The target is lipoyl synthase from an unclassified Actinomycetota bacterium.

Target sequence: MVKTGFMVGLGETADEVDALLDRLAEVGVDVVTIGQYLRPSSRHLPVVEYVPPQVFAGYASYGEELGLVVVSGPFVRSSFEAEAAYRQALRRKGWGACS

Starting antibody Fv, numbered sequentially along each chain: VH: EVQLVESGGGVVQPGRSLRLSCAASGFTFSDYWMHWVRQAPGKGPEWVAVILADGAYTHSADSVKGRFTISRDNSFNTLYLQMNSLGPEDTAVYYCARDLYPGGESGNELVFGFWGQGTLVTVSS VL: QSVLTQPPSVSGAPGQRVTISCTGSSSLLLEYIDVHWYQQLPGRAPKLLIFDDDERPSGVPDRFSGSKSGTSASLAITGLQTEDEAYYYCQSLDVSLSEAVFGGGTKVTVL

Predicted complex (target, then binder):
Amino acid sequence: MVKTGFMVGLGETADEVDALLDRLAEVGVDVVTIGQYLRPSSRHLPVVEYVPPQVFAGYASYGEELGLVVVSGPFVRSSFEAEAAYRQALRRKGWGACS
Amino acid sequence: EVQLVESGGGVVQPGRSLRLSCAASGFTFSDYWMHWVRQAPGKGPEWVAVILADGAYTHSADSVKGRFTISRDNSFNTLYLQMNSLGPEDTAVYYCARDLYPGGESGNELVFGFWGQGTLVTVSS
Amino acid sequence: QSVLTQPPSVSGAPGQRVTISCTGSSSLLLEYIDVHWYQQLPGRAPKLLIFDDDERPSGVPDRFSGSKSGTSASLAITGLQTEDEAYYYCQSLDVSLSEAVFGGGTKVTVL
Repeated sequence: MVKTGFMVGLGETADEVDALLDRLAEVGVDVVTIGQYLRPSSRHLPVVEYVPPQVFAGYASYGEELGLVVVSGPFVRSSFEAEAAYRQALRRKGWGACS
Repeated sequence: EVQLVESGGGVVQPGRSLRLSCAASGFTFSDYWMHWVRQAPGKGPEWVAVILADGAYTHSADSVKGRFTISRDNSFNTLYLQMNSLGPEDTAVYYCARDLYPGGESGNELVFGFWGQGTLVTVSS
Repeated sequence: QSVLTQPPSVSGAPGQRVTISCTGSSSLLLEYIDVHWYQQLPGRAPKLLIFDDDERPSGVPDRFSGSKSGTSASLAITGLQTEDEAYYYCQSLDVSLSEAVFGGGTKVTVL
């Protein structure tokens, strides 16, 4: 089971989130967590938007259509690991000739 | 030595308002998310609301949405709950609770690391 | 209404092991969301006992342990002592409501 996550509210659009979910499903991710970015201190990036709960629900529904388990909401624990997981999954698929 | 002391509870008639306060000490108040959690007699706890460390975002349970407002004053290390349109179902001990983690660290899940001793609100005619 | 189901009571003799289950409905996604446990002594406020499924705060004895498998979480108390007689609550996140939710509680009785 391959799990990853990302945060929203940093200036992304819904289309960009959907595109990320497409890419994660394509490379064989199984579980995605999506949380609200909440600023740890003034030294960190500002919150651009507090994303409405219904938008999080939309991401969950979209990911489910792709065969993902998506756990998304304002208080869902998540991370910034999604790009790294995507790149690592691409290396596994792209390295098939080297195995 | 985290201390949370609630006040402002009492007996009120249905339809009236109360404002609860929670005095915090022993930690950097402005670093932490704060919560109100209530417990009706003979029942388990029920989460009421959260406010983030800088006060920029709040969220309330559906059962109190539109009637209760959580707020904070970081210069006086005080958390507040304004409770309007009170009914019998709001009778409970109200606890001030600090989230376990400093704001934005270790996750976004609601975890009640420290609790005050509570203040009783009774809504009765 | 609690969407986390706990047995209403468990009991054991001093020195024994007791366990308390906490089972979420499928809508809670408990497999993917952490579970926390609180102890409430009579007449007292709840106290955080276990967080993030199996972590103990400083000061909580190691005879208290948490675990989670699938949609069910468990609190275990080994070496049961008379002062462990209390109510125990599990708590998690209801993702669809964006709310913290608690189980109905389990009374532990020491025989």

The structures described here are computed, so every conclusion about binding is a prediction rather than a measurement.

After heavy G104S with light L29I, does binding go down? No, it is predicted to stay about level, and the starting design remains the parent. In CDR-H3, heavy Gly104 grazes target Leu38 and Pro40, while serine grazes only Pro40. In CDR-L1, isoleucine loses the contact light Leu29 makes with target Val71. Heavy Glu109 gains a salt bridge to target Arg77, which may offset that loss.

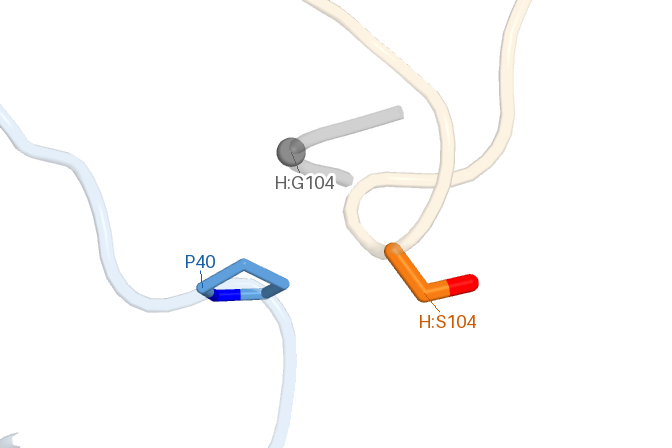
Heavy G104S near target Pro40, with the old binder laid onto the new pose, the old side chain gray, the new orange and the target blue. Here and below, any dashes link polar atoms that lie close in one sampled model; the discussion ignores those that don't recur across predictions.

Does heavy W33E/G103L with light Y32L improve or worsen binding? It worsens predicted binding. Heavy Trp33 in CDR-H1 lies against target Leu38 and Phe75, whereas glutamate only brushes Leu38. Light Tyr32 in CDR-L1 covers target strand residues Val31, Val69 and Val71, and leucine misses Val69. Heavy Leu103 in CDR-H3 adds contact with target Leu38 and Arg39, and new hydrogen bonds appear elsewhere, but these apparently cannot replace aromatic rings on nonpolar surfaces.

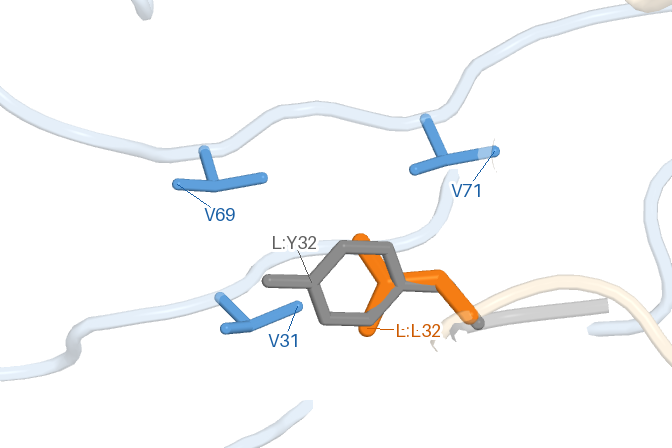
Light Y32L beside target Val31, Val69 and Val71.

How would heavy E109D with light I33L change the interaction? It is predicted to strengthen it, and this mutant becomes the parent. Heavy Glu109 in CDR-H3 makes a backbone hydrogen bond with target Phe75 and rests against Arg77, while the shorter aspartate only skims them here. Light Leu33 in CDR-L1 sits more loosely on target Val71 than isoleucine, and light Leu29 lets go of it. Heavy Asn108 gains a hydrogen bond to the target Pro74 backbone, but the contacts do not clearly explain the improvement.

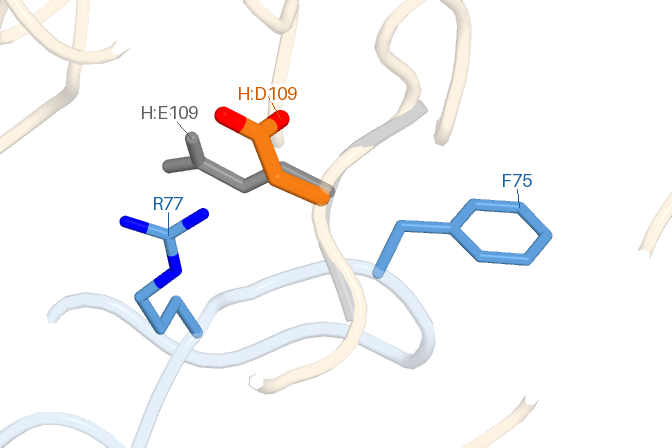
Heavy E109D beside target Phe75 and Arg77.

Does heavy A56E/Y101Q with light V95F compromise binding? No, predicted binding is intact, and the parent stays. Alanine and glutamate at heavy 56 in CDR-H2 both just reach target Tyr50. Glutamine at heavy 101 in CDR-H3 gives up the tyrosine's faint contact with target Arg77. In CDR-L3, light Val95 meets target Val76 and phenylalanine meets Val71 instead, plausibly an even trade of nonpolar contacts.

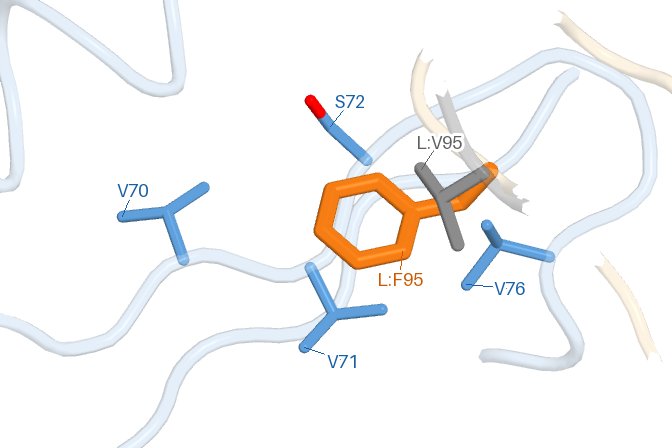
Light V95F among target Val70, Val71, Ser72 and Val76.

Is heavy N108L with light Y32W a gain or a loss? By prediction, a loss. Heavy Asn108 in CDR-H3 hydrogen-bonds to the backbone of target Gln36 and Pro74 and leans on Phe75. Leucine has no amide to make those bonds and only grazes target Phe75 and Arg77. Tryptophan at light 32 keeps the tyrosine's valine contacts and adds target Met1, so the missing amide is the likelier cause.

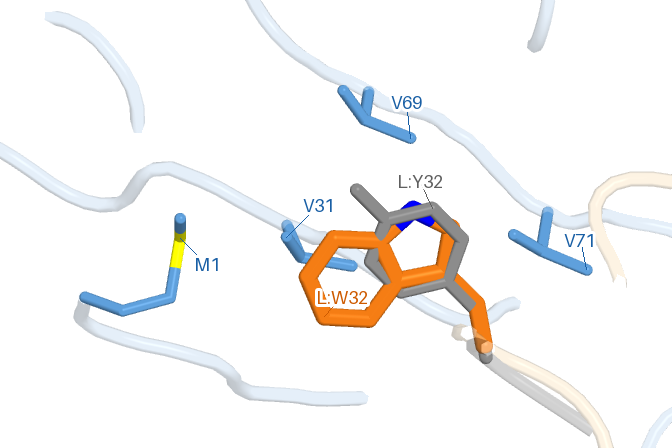
Light Y32W with target Met1, Val31, Val69 and Val71.

After heavy L100K/G107Q with light S98A, does binding go down? No, predicted binding goes up, and all three changes enter the parent. In CDR-H3, glutamine at heavy 107 hydrogen-bonds to target Arg77, which glycine merely approaches, while neither leucine nor lysine at heavy 100 holds a target contact. Light Ala98 in CDR-L3 keeps serine's place against target Pro74 and Phe75. The new bond and a less polar neighbor for those rings may both help.

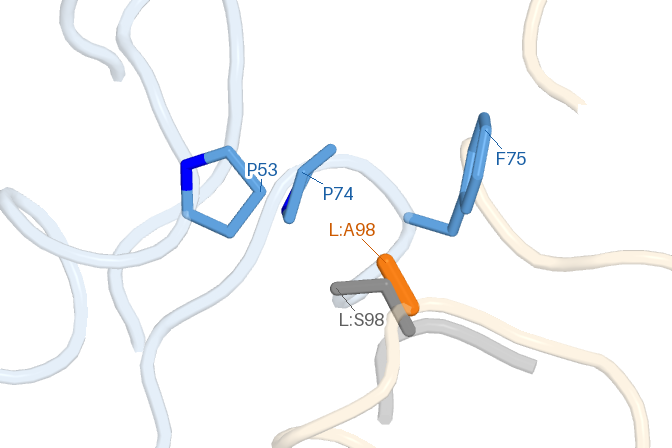
Light S98A near target Pro53, Pro74 and Phe75.

Does heavy A56E with light D54N improve or worsen binding? It improves predicted binding, giving a new parent. Heavy Glu56, like alanine, only skims target Tyr50, and light 54 in CDR-L2 has no lasting target contact as aspartate or asparagine. The difference appears in CDR-H3, where heavy Glu105 gains a backbone hydrogen bond with target Leu38 and settles against Pro40 and Phe80. The effect seems indirect, and since A56E also appears in an earlier neutral mutant, it cannot simply take the credit.

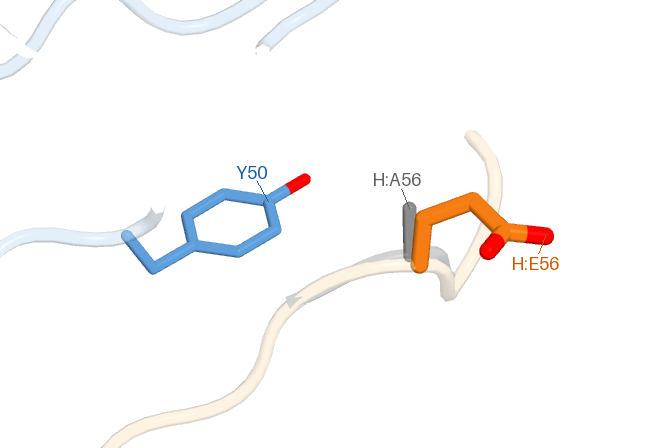
Heavy A56E beside target Tyr50.

How would heavy Y101A/L110F change the interaction? It is predicted to weaken it greatly, so the parent stays. Alanine at heavy 101 drops a faint contact with target Arg77, as glutamine does in a neutral mutant. Phenylalanine at heavy 110 still meets target Phe75, as leucine does, but its bulk may displace CDR-H3. Consistent with that, heavy Glu105 loses target Leu38 and Phe80, and heavy Asn108 loses its bond to target Pro74.

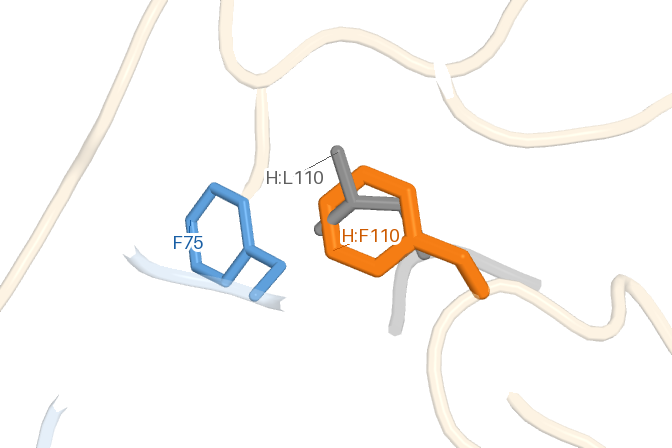
Heavy L110F beside target Phe75.

Does heavy S106E with light L93Y compromise binding? Yes, severely, according to the prediction. Heavy Ser106 in CDR-H3 nestles against target Met7 and makes a backbone hydrogen bond with Ser78. Glutamate instead lies on target Phe80, near Glu83, which probably repels it. In CDR-L3, light Tyr93 keeps leucine's contacts with target Phe75 and Val76 and adds a hydrogen bond to the Phe75 backbone. However, heavy Glu105 loses its backbone bond to target Leu38, and heavy Asp109 loses the one it makes to target Phe75 in the parent.

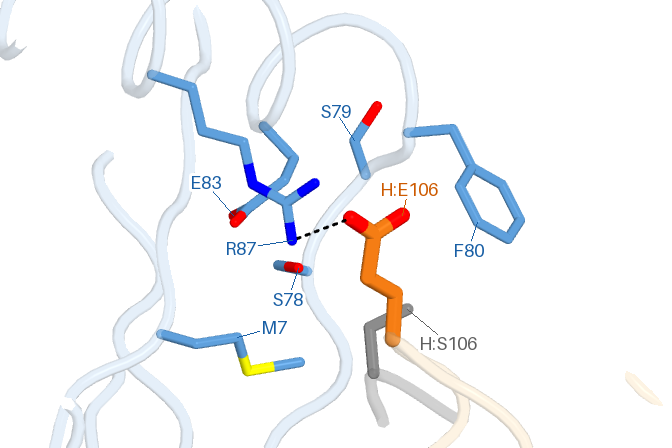
Heavy S106E with target Met7, Ser78, Phe80 and Glu83.

Is heavy L52F/Y57L a gain or a loss? The prediction points to a loss. In CDR-H2, heavy Leu52 touches target Leu38, and phenylalanine extends to Tyr50 and Phe75 as well. Heavy Tyr57 spans target Tyr50 and Phe75, but leucine keeps only Tyr50. Heavy Glu105 also loses its hold on the target. Moving the aromatic ring from one position to the other seems to disturb the neighboring fit.

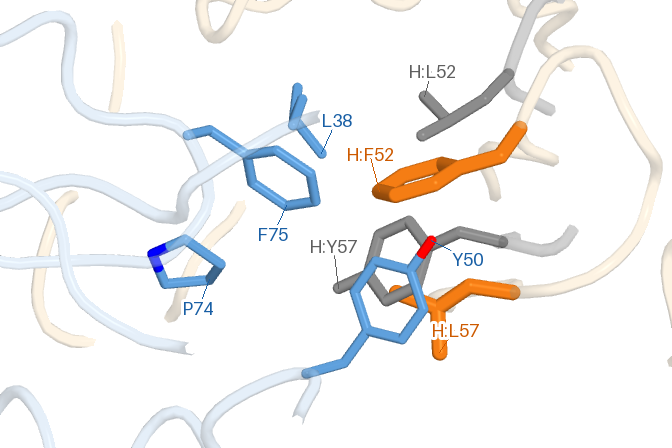
Heavy L52F/Y57L among target Leu38, Tyr50, Pro74 and Phe75.

After light D34V/D52R, does binding go down? Yes, predicted binding falls steeply. Light Asp34 in CDR-L1 and light Asp52 in CDR-L2 each form a salt bridge with target Arg77. Valine cannot pair with that charge, and arginine sets another positive charge beside it, likely adding repulsion. Heavy Asp109 picks up a salt bridge to target Arg77, but both it and heavy Glu105 lose their backbone bonds to the target.

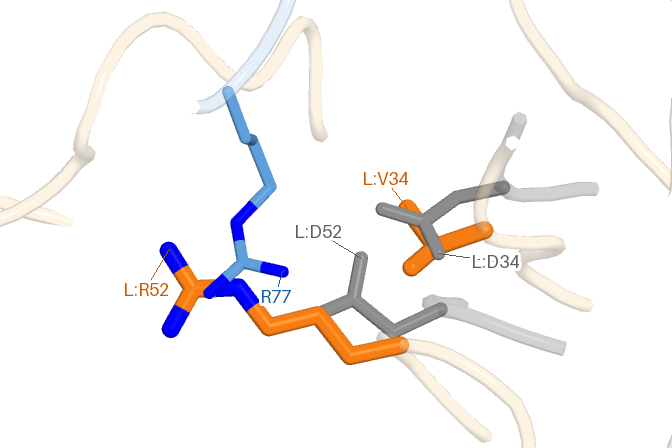
Light D34V/D52R around target Arg77.

Does heavy L110P with light Y32F improve or worsen binding? It makes predicted binding much worse. Proline at heavy 110 still touches target Phe75, and phenylalanine at light 32 covers the same target valines as tyrosine. Heavy Glu105 loses target Phe80, but the contacts hardly explain so large a drop. Proline restricts the backbone and lacks an amide hydrogen, so it may strain CDR-H3, though the missing tyrosine hydroxyl could also matter.

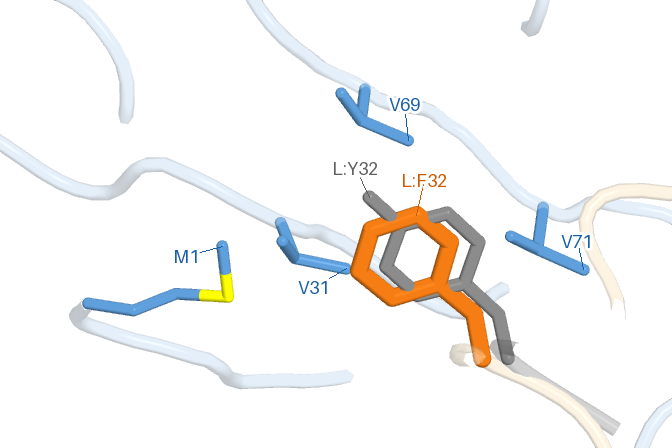
Light Y32F with target Met1, Val31, Val69 and Val71.

How would heavy L52Y/E105N change the interaction? It would be expected to weaken it. Tyrosine at heavy 52, like phenylalanine, adds target Tyr50 and Phe75 to leucine's contact with Leu38. Asparagine at heavy 105 only brushes target Leu38 and Pro40, without glutamate's backbone bond or its contact with Phe80. The shorter side chain may be responsible, but those contacts also vanish in the mutant with heavy Phe52, so the ring could contribute.

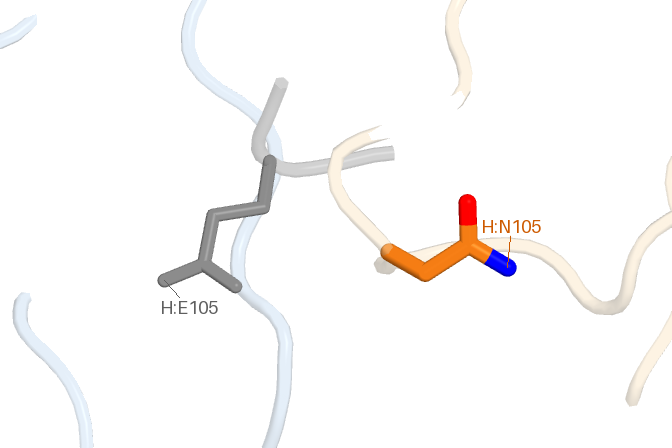
Heavy E105N, with the old binder laid onto the new pose and no target residue close enough to draw.

Does heavy S106A with light D52G compromise binding? Yes, predicted binding suffers. Alanine at heavy 106 only grazes target Met7, Arg77 and Ser78, losing serine's close fit and backbone bond. That bond does not use the hydroxyl, so serine may help by shaping the loop. Glycine at light 52 removes a salt bridge to target Arg77, and either loss could account for the result.

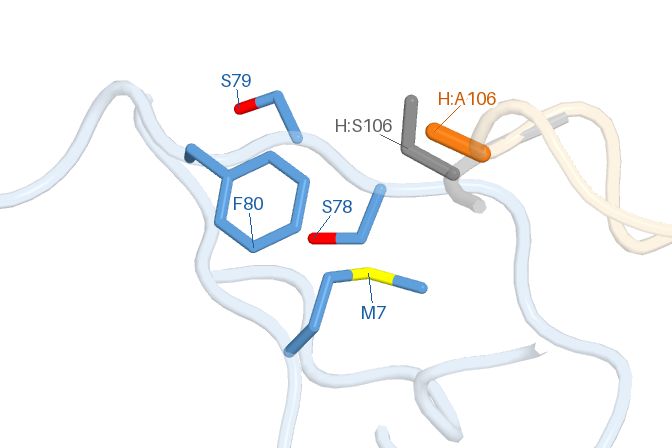
Heavy S106A near target Met7, Ser78, Ser79 and Phe80.

Is light D34E/L93V a gain or a loss? A loss, as modeled. Glutamate at light 34 preserves the salt bridge to target Arg77 and also lies against it. Light Val93 retains just a trace of contact with target Phe75, where leucine covers Phe75 and Val76. Heavy Asp109 trades its backbone bond with target Phe75 for a salt bridge to Arg77. Lost nonpolar contact is a plausible cause, though the longer acid may also shift the fit.

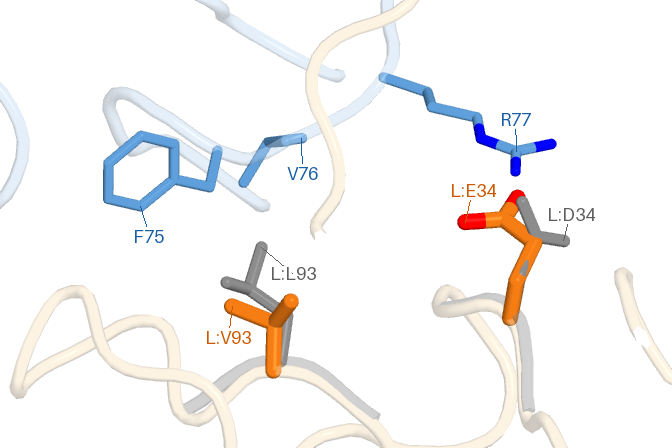
Light D34E/L93V with target Phe75, Val76 and Arg77.

After heavy L110W with light D52W, does binding go down? Yes, predicted binding drops sharply. The mutant has no reliably modeled placement on the target, so its contacts cannot be read. In the parent, heavy Leu110 meets target Phe75 and light Asp52 pairs with target Arg77. Tryptophans could crowd both sites, and the one at light 52 removes a complementary charge.

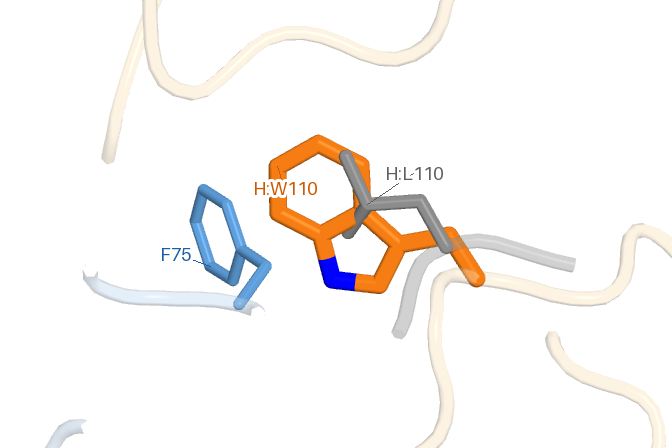
Heavy L110W beside target Phe75, with the mutant laid onto the earlier design's pose.

Does heavy L52Q with light L33V improve or worsen binding? It worsens predicted binding considerably. Polar glutamine at heavy 52 only skims target Leu38, Arg39 and Tyr50, giving up leucine's nonpolar fit against Leu38. Light 33 stays marginal to target Val71 as leucine or valine, while light Val95 gains contact there. The loss at target Leu38 is the visible suspect, though it may not explain the whole drop.

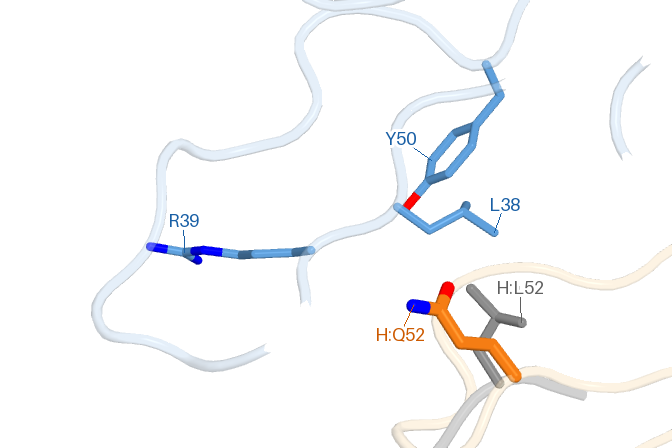
Heavy L52Q near target Leu38, Arg39 and Tyr50.

The best design overall is the last parent, carrying heavy A56E/L100K/G107Q/E109D and light I33L/D54N/S98A. It is predicted to bind far better than the start, with a confidently modeled interface.

Final sequence: VH: EVQLVESGGGVVQPGRSLRLSCAASGFTFSDYWMHWVRQAPGKGPEWVAVILADGEYTHSADSVKGRFTISRDNSFNTLYLQMNSLGPEDTAVYYCARDKYPGGESQNDLVFGFWGQGTLVTVSS VL: QSVLTQPPSVSGAPGQRVTISCTGSSSLLLEYLDVHWYQQLPGRAPKLLIFDDNERPSGVPDRFSGSKSGTSASLAITGLQTEDEAYYYCQSLDVSLAEAVFGGGTKVTVL

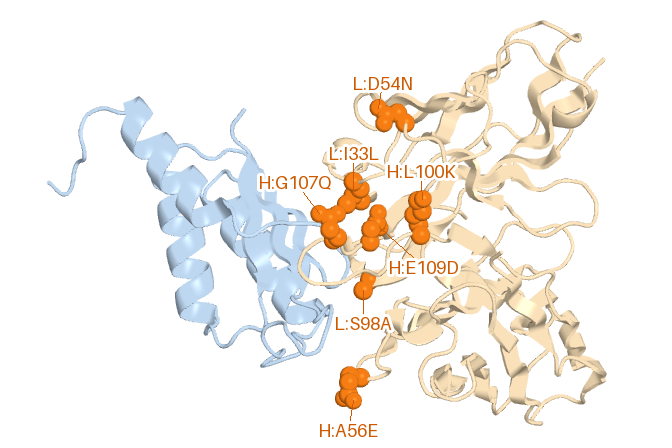
The whole final complex, with the target pale blue, the binder pale orange and side chains that differ from the start as orange spheres.

What does this target want from a binder? Because the changes come in groups, preferences at single positions remain inferences. The predictions favor a largely nonpolar cradle for target Phe75, built from heavy Trp33, Val50, Tyr57, His59 and Leu110 with light Leu93 and Ala98. They favor acids at light 34 and 52 for target Arg77, with heavy Gln107 adding a hydrogen bond. Light Tyr32 suits the target's valine patch, and heavy Leu52 suits target Leu38. In CDR-H3, they favor the amide of heavy Asn108 and a loop shape that lets heavy Glu105, Ser106 and Asp109 bond to the target backbone.

The predictions disfavor aromatic rings or proline at heavy 110, rings or glutamine at heavy 52, an acid at heavy 106 near target Glu83, and a positive charge facing target Arg77. Extra contacts alone are a poor guide, since several mutants gain them while losing CDR-H3 backbone bonds and are predicted to bind worse.